# A nanobody against SecB, mutant by mutant

The target was the preprotein translocase subunit SecB from Microlunatus phosphovorus: MPLSWEIDENLSANVDDEPTFVIDGEYEVRIFQELEDDGGNRKDIAEVSLNVGALYELPDGETGAGTYEEAEVAAFTHTTARLALYPYVRALVADMTVRLGLPGLLLPTMRVQIAAPAETSD

The starting binder was a 114-residue nanobody: QVQLQESGGGLVQAGGSLRLSCAASGSISENDFVGWYRQAPGKQREFVAISNYEGTVYAGSVKGRFTISRDNAKNTVYLQMNSLEPEDTAVYYCNVFKNLTDYWGQGTQVTVSA

This is the structural model for those sequences.
């Protein structure tokens, strides 16, 4: 019986007057079986809740709150930090599902479009 | 070596709550998996919840009703069970996975009457 899954991601940055800032990733992976009825019903099998984080050190004289705009922090959080955290999410989900006796759930690799080459094309 | 002792089981009416405790004889590190499993008569043992510092997994049948937690100062693992149903009747076992080894308690009976 095939298993289906959904994943929710909530990334946030903790910024202050320190020369560092922390990106927290909260992930929920819901594992279920789709039922063969008209309602799109499903049987919930398990729910995995994960917390992962990354610490970033800033150059001398910079702080998260003092140097960077809110929009810059958000862009970094949802691009660079997300890419750094996702491999750990994949590993943790696979490990926990195998430990529970479920088929190991290996989330797909993340695919990203490299934006810098697009900026140089006129 | 880790020795585990469950307590807090008993008889409760449907809709009620119980809190199970699991006292461990050795240190449980934040990296160790702690968990609860259950076995109803004539059925296979099934997972209820597992947790470490990185994450928590609940069985779909108990999501939203049961909460696993731990108290490092007391070296104790808990299972808060709310909105209990007769289908939750089982022997509940505490589990710790430490140093590639599973440790199990002896179990505590939970009985939910209609």
């Amino acid at each position: 019986m095939p298993l289906s899954w959904e994943i929710d991601e909530n990334l946030s940055a903790n910024v202050d007057d320190e020369p560092t800032f922390v990106i927290d990733g909260e992930y929920e992976v819901r594992i279920f079986q789709e039922l063969e009825d008209d309602g799109g019903n499903r049987k919930d099998i398990a729910e995995v809740s994960l917390n992962v984080g990354a610490l970033y050190e800033l150059p001398d004289g910079e702080t998260g709150a003092g140097t960077y705009e809110e929009a810059e922090v958000a862009a970094f959080t949802h691009t660079t930090a997300r890419l750094a955290l996702y491999p750990y999410v994949r590993a943790l989900v696979a490990d926990m599902t195998v430990r529970l006796g479920l088929p190991g759930l290996l989330l797909p690799t993340m695919r990203v479009q490299i934006a810098a080459p697009a900026e140089t094309s006129d | 070596q880790v020795q585990l002792q469950e307590s807090g089981g008993g008889l409760v009416q449907a809709g009620g709550s119980l809190r199970l405790s699991c006292a461990a004889s050795g240190s449980i590190s934040e990296n160790d998996f702690v968990g609860w499993y259950r076995q109803a008569p004539g059925k296979q043992r099934e997972f209820v919840a597992i947790s470490n510092y990185e994450g928590t997994v609940y069985a779909g049948s108990v999501k939203g009703r049961f909460t696993i937690s731990r108290d490092n100062a007391k070296n104790t693992v808990y299972l808060q069970m709310n909105s209990l149903e007769p289908e939750d009747t089982a022997v509940y076992y505490c589990n710790v996975f430490k140093n590639l080894t599973d440790y199990w308690g002896q179990g505590t009976q939970v009985t939910v009457s209609a």

The site comprised a target strand, roughly Ile45 to Asn51, and a helical surface bearing Leu92, Met96, Arg99 and Leu100. The binder's CDR2 ran along the strand, while side chains from its CDRs and framework met the helix. Residues are numbered sequentially along each chain, not by an antibody scheme.

All structures were predicted, and every effect came from comparing modelled interfaces, with nothing measured. Each mutant was judged against the parent sequence, the best design up to that point.

## 1. Positions 56 and 102

The mutant p.Thr56Lys/p.Asp102Gln was predicted to bind more weakly. Binder Thr56 had made a backbone hydrogen bond with target Ser49, and binder Asp102 a salt bridge with target Arg99. Glutamine lacks the charge for that bridge, but without a reliable model of the complex, neither mutation could be singled out.

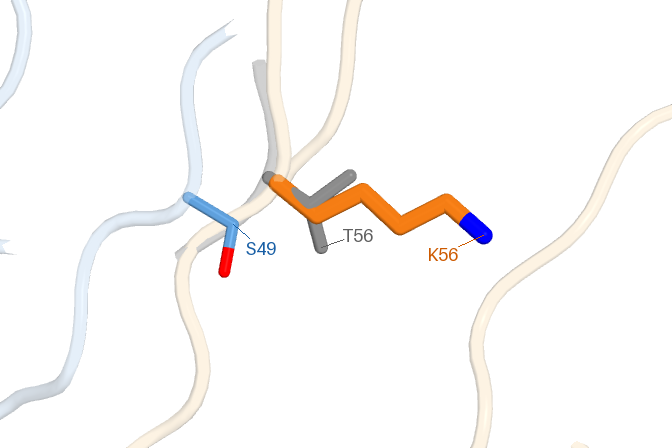
Binder p.Thr56Lys beside target Ser49, with the old side chain gray, the new one orange and target residues blue. The close-ups each come from a single predicted structure, whose polar contacts are dashed; the text follows the consensus of the predictions, so the two can differ.

## 2. Positions 50, 57, 95 and 97

Predicted binding was reduced by p.Ile50Thr/p.Val57Ala/p.Asn95Gly/p.Phe97Met. In the parent, Ile50 and Val57 together covered target Val48, Met96 and Leu100, Phe97 lay against target Arg99, and Asn95 only grazed it. The mutant could not be placed with confidence, perhaps because threonine and alanine offered too little nonpolar surface.

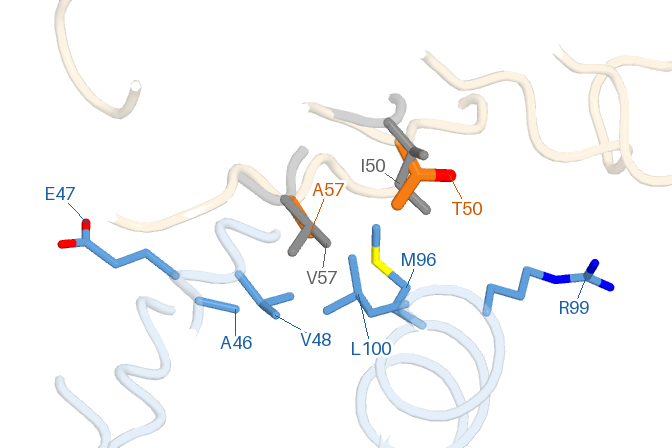
Binder p.Val57Ala and p.Ile50Thr near target Val48, Met96 and Leu100.

## 3. Positions 50 and 54

The calculation favored p.Ile50Val/p.Glu54Gln, which became the parent sequence. Like its predecessor, binder Val50 rested on target Leu100, and Gln54 kept both the backbone bond to target Asn51 and the contact with Leu92. Removing a negative charge may have suited this acidic target, but the contacts did not explain the gain.

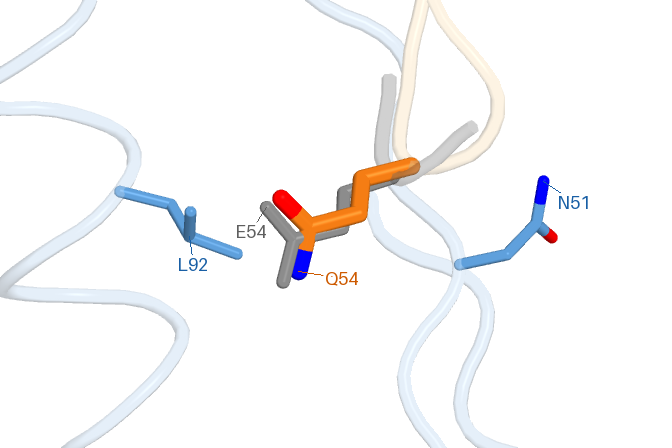
Binder p.Glu54Gln with target Asn51 and Leu92.

## 4. Positions 33 and 56

With p.Phe33Lys/p.Thr56Tyr, predicted binding fell sharply, and no dependable binding mode emerged. Binder Phe33 had leaned on target Arg99, which a lysine might repel. Tyrosine also lacks threonine's β-branching, which may have supported the strand pairing with target Ser49.

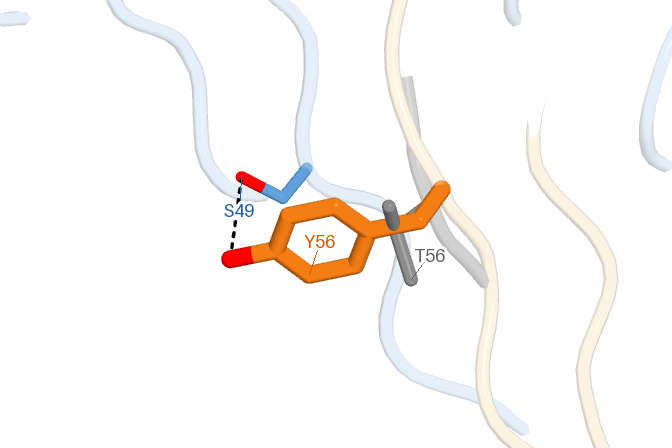
Binder p.Thr56Tyr next to target Ser49.

## 5. Positions 33, 55, 56 and 58

The combination p.Phe33Pro/p.Gly55Lys/p.Thr56Asn/p.Tyr58Phe was strongly disfavored by the calculation, and its placement was uncertain. It removed the binder ring beside target Arg99 and altered two residues whose backbones had paired with target Ser49 and Glu47. It also put a charge where Gly55 had skimmed target Ser49, Leu50 and Met96, a largely nonpolar spot.

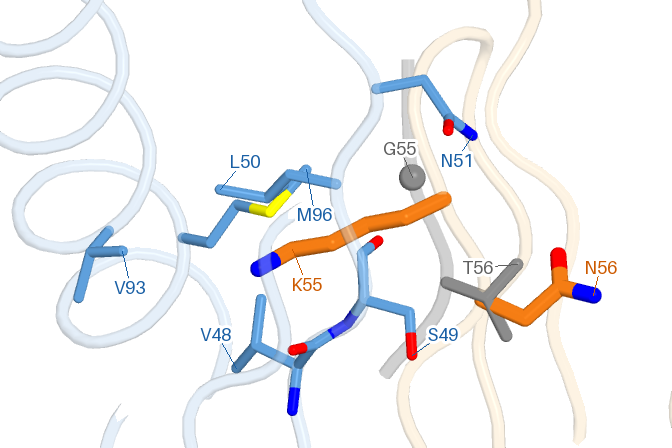
Binder p.Gly55Lys and p.Thr56Asn, overlaid on the parent's pose, near target Ser49, Leu50 and Met96.

## 6. Positions 33, 50, 55 and 58

Much weaker binding was predicted for p.Phe33Tyr/p.Val50Ile/p.Gly55Lys/p.Tyr58Asn. No trustworthy model showed what became of the contacts with target Arg99, Leu100 and Glu47. Binder Ile50 had fitted in the starting design, so the recurring Lys55 was a likelier suspect, though the new Tyr33 hydroxyl or Asn58 could have contributed.

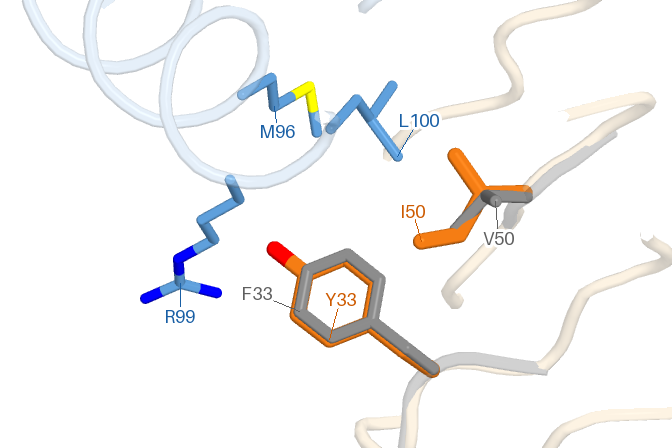
Binder p.Phe33Tyr and p.Val50Ile, superimposed on the parent's pose, with target Met96, Arg99 and Leu100.

## 7. Position 55

The mutation p.Gly55Leu greatly improved predicted binding and was carried forward. Where glycine had hardly reached the target, leucine nestled against Val48, Leu50 and Met96. Binder Gln54 also gained a hydrogen bond to the backbone of target Asn51. This mutation came alone and so earned the credit, probably by filling a hydrophobic gap between strand and helix.

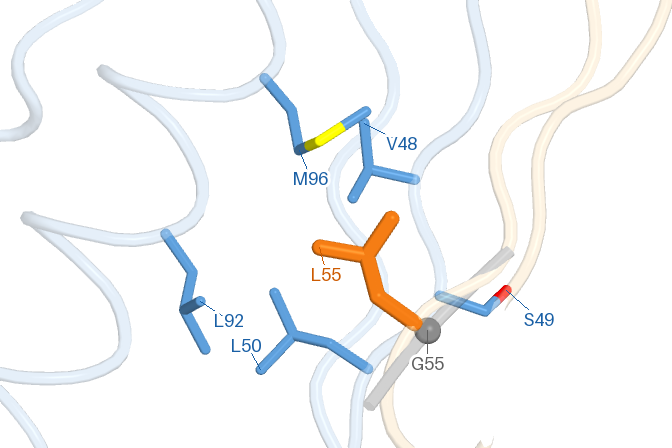
Binder p.Gly55Leu among target Val48, Leu50, Leu92 and Met96.

## 8. Positions 31, 50, 55 and 100

Predicted binding was essentially unchanged by p.Asn31Phe/p.Val50Ile/p.Leu55Met/p.Leu100Ser, so the parent sequence stood. Binder Met55 kept leucine's contacts and added target Leu92, while Ile50 still met target Leu100. Binder Val57 traded that leucine for target Met96, and binder Phe47 picked up target Ala46. Binder positions 31 and 100 made no lasting contact before or after.

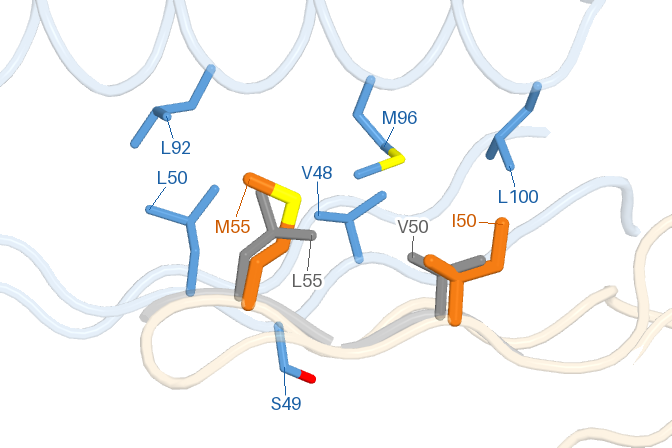
Binder p.Leu55Met and p.Val50Ile with target Val48, Leu50, Leu92, Met96 and Leu100.

## 9. Positions 33 and 57

The pair p.Phe33Leu/p.Val57Gln was predicted to be very harmful. In the parent, Phe33 touched target Met96, and Val57 sat against target Val48 and Leu100. A polar amide would plausibly be costly between those hydrocarbon side chains, although the mutant's structure was too uncertain to show it.

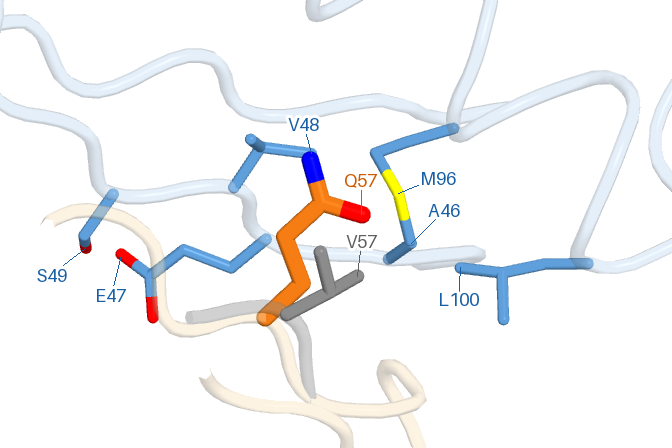
Binder p.Val57Gln, laid over the parent's pose, near target Val48, Met96 and Leu100.

## 10. Positions 33 and 56

The calculation found p.Phe33Met/p.Thr56Val harmless but no better, and it was not kept. Binder Met33 preserved the contact with target Met96, and Val56 the backbone bond to target Ser49, though binder Leu55 lost touch with target Val48. Valine is β-branched like threonine, suggesting that shape mattered more at position 56 than the hydroxyl.

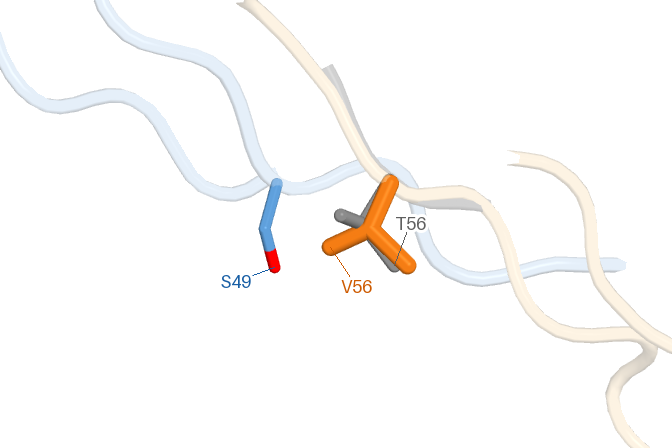
Binder p.Thr56Val alongside target Ser49.

## 11. Positions 55 and 97

For p.Leu55Glu/p.Phe97Ile, predicted binding was greatly reduced. A carboxylate replaced the binder leucine that had lain among target Val48, Leu50 and Met96, and the ring against target Arg99 was removed. No convincing complex resulted, consistent with a penalty for burying charge.

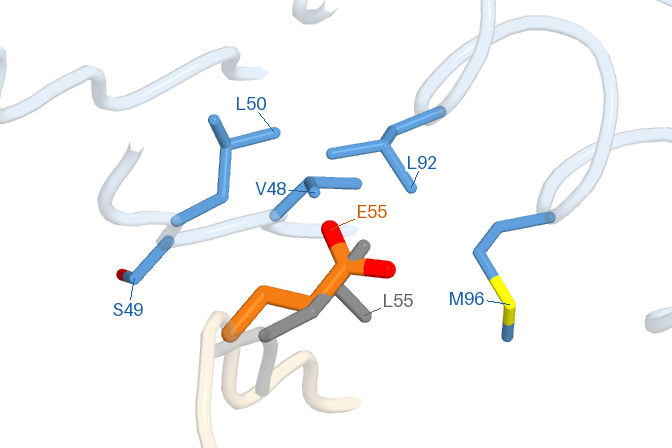
Binder p.Leu55Glu, set onto the parent's pose, amid target Val48, Leu50 and Met96.

## 12. Positions 33, 55, 97 and 102

The mutant p.Phe33Leu/p.Leu55Gly/p.Phe97Leu/p.Asp102Phe was predicted to bind far more weakly. Binder Gly55 vacated the hydrophobic gap and Gln54 lost its extra bond to target Asn51, which probably explained much of the drop, although binder Val57 gained target Met96.

Binder Leu33 shifted from target Met96 to Arg99, which Leu97 also contacted and Phe102 only brushed. Binder Asp102 had already lost its salt bridge in the parent.

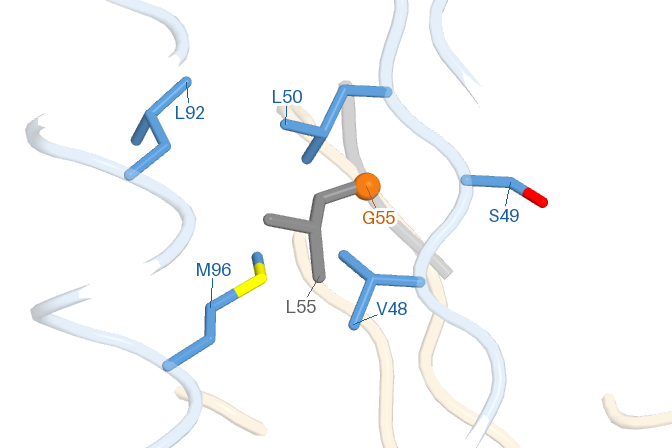
Binder p.Leu55Gly facing target Val48, Leu50 and Met96.

## 13. Positions 29, 30, 55 and 58

Tighter binding was predicted for p.Ser29Phe/p.Glu30Ile/p.Leu55Met/p.Tyr58Asp, the new parent sequence. Binder Met55 extended leucine's contacts to target Leu92, Asp58 kept the backbone bond to target Glu47, and positions 29 and 30 remained without steady contacts. Methionine had made the same contacts in mutant 8 with no net benefit, so the source of the gain was unclear.

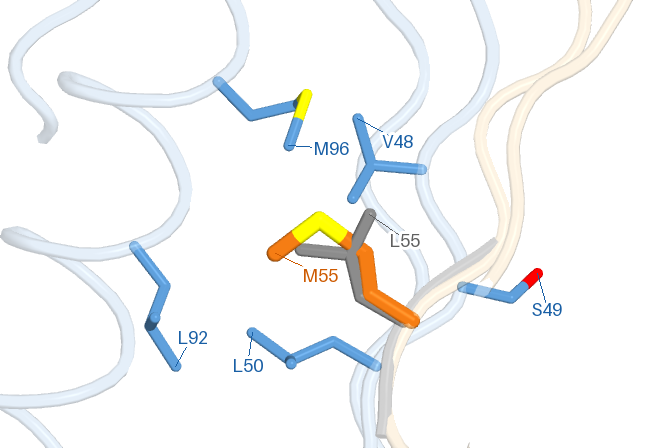
Binder p.Leu55Met with target Val48, Leu50, Leu92 and Met96.

## 14. Positions 59 and 97

The calculation disfavored p.Ala59Tyr/p.Phe97Ile. Despite its bulk, binder Tyr59 was as marginal as alanine against target Ile45 and Ala46. Binder Ile97 lost the contact with target Arg99, suggesting that a flat ring suited the arginine better than a short, branched chain.

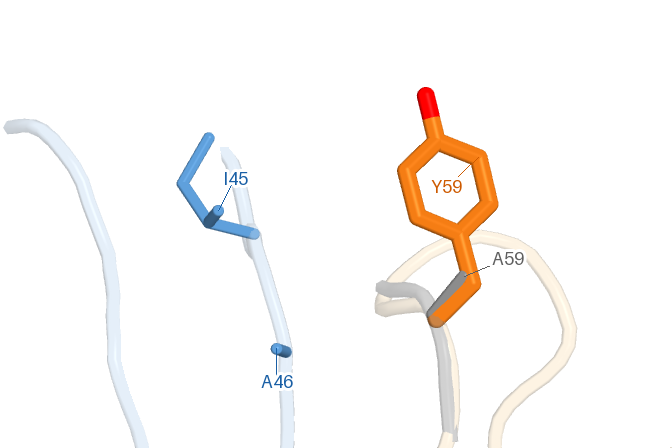
Binder p.Ala59Tyr near target Ile45 and Ala46.

## 15. Positions 55 and 97

Predicted binding declined with p.Met55Ser/p.Phe97Asn. Binder Ser55 gave up methionine's packing against target Val48, Leu50, Leu92 and Met96, and Asn97 scarcely reached target Arg99. Binder Phe33, Gln54 and Val57 gained contacts with target Arg99, Leu92 and Met96 respectively, apparently too little to compensate.

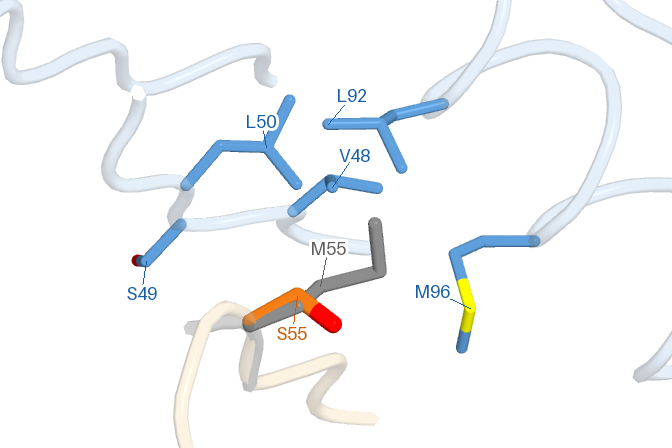
Binder p.Met55Ser opposite target Val48, Leu50, Leu92 and Met96.

## 16. Positions 33, 54, 57 and 58

The set p.Phe33Leu/p.Gln54Lys/p.Val57Ala/p.Asp58Leu was predicted to be harmful. Binder Lys54 kept the backbone pairing with target Asn51 but lost glutamine's additional hydrogen bond and its contact with target Leu50. Binder Ala57 held target Val48 but not Leu100, and binder Met55 slipped from target Leu92.

These losses seemingly outweighed new contacts from binder Leu33 to target Arg99 and binder Phe47 to target Ala46. Binder Leu58 still paired with target Glu47.

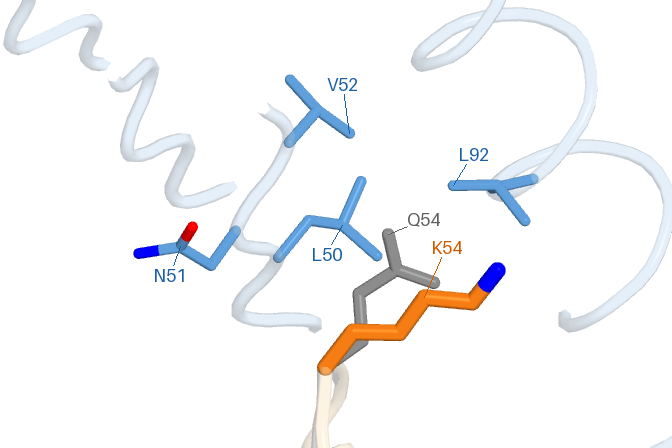
Binder p.Gln54Lys beside target Leu50, Asn51 and Leu92.

## The resulting design

Mutant 13 was the best overall, with a confidently modelled interface and much better predicted binding than the start. It carried p.Ser29Phe/p.Glu30Ile/p.Ile50Val/p.Glu54Gln/p.Gly55Met/p.Tyr58Asp.

Its sequence was: QVQLQESGGGLVQAGGSLRLSCAASGSIFINDFVGWYRQAPGKQREFVAVSNYQMTVDAGSVKGRFTISRDNAKNTVYLQMNSLEPEDTAVYYCNVFKNLTDYWGQGTQVTVSA

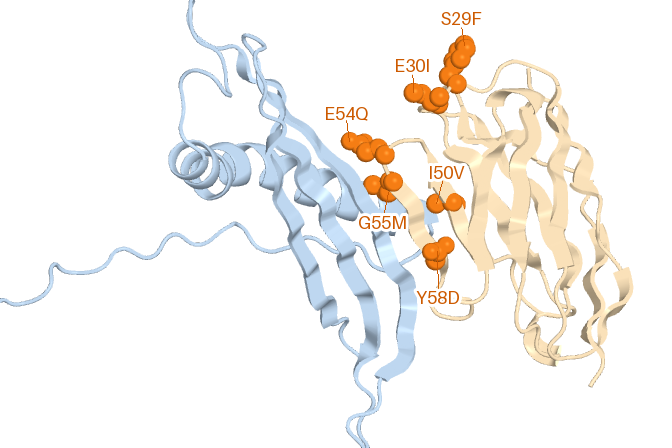
The final complex, with the target pale blue, the binder pale orange and side chains differing from the start as orange spheres.

## What the predictions favored

The preferred binder paired its backbone at positions 54, 56, 58 and 60 with target Asn51, Ser49, Glu47 and Ile45. Along that strand, the predictions favored glutamine at 54 and β-branched threonine or valine at 56, while the bond at 58 survived quite different side chains.

The clearest preference was for leucine or methionine at binder position 55, against target Val48, Leu50 and Met96. Around it, the calculation favored Val57 against target Val48 and Leu100, and valine or isoleucine at 50 against that same leucine, which the unvaried binder Phe47 also covered. Phenylalanine or methionine at 33 suited target Met96, and Phe97 suited target Arg99.

The changes to avoid, inferred mostly from combined mutations, were charged or tiny residues at 55, smaller or polar ones at 57, and loss of the ring at 97.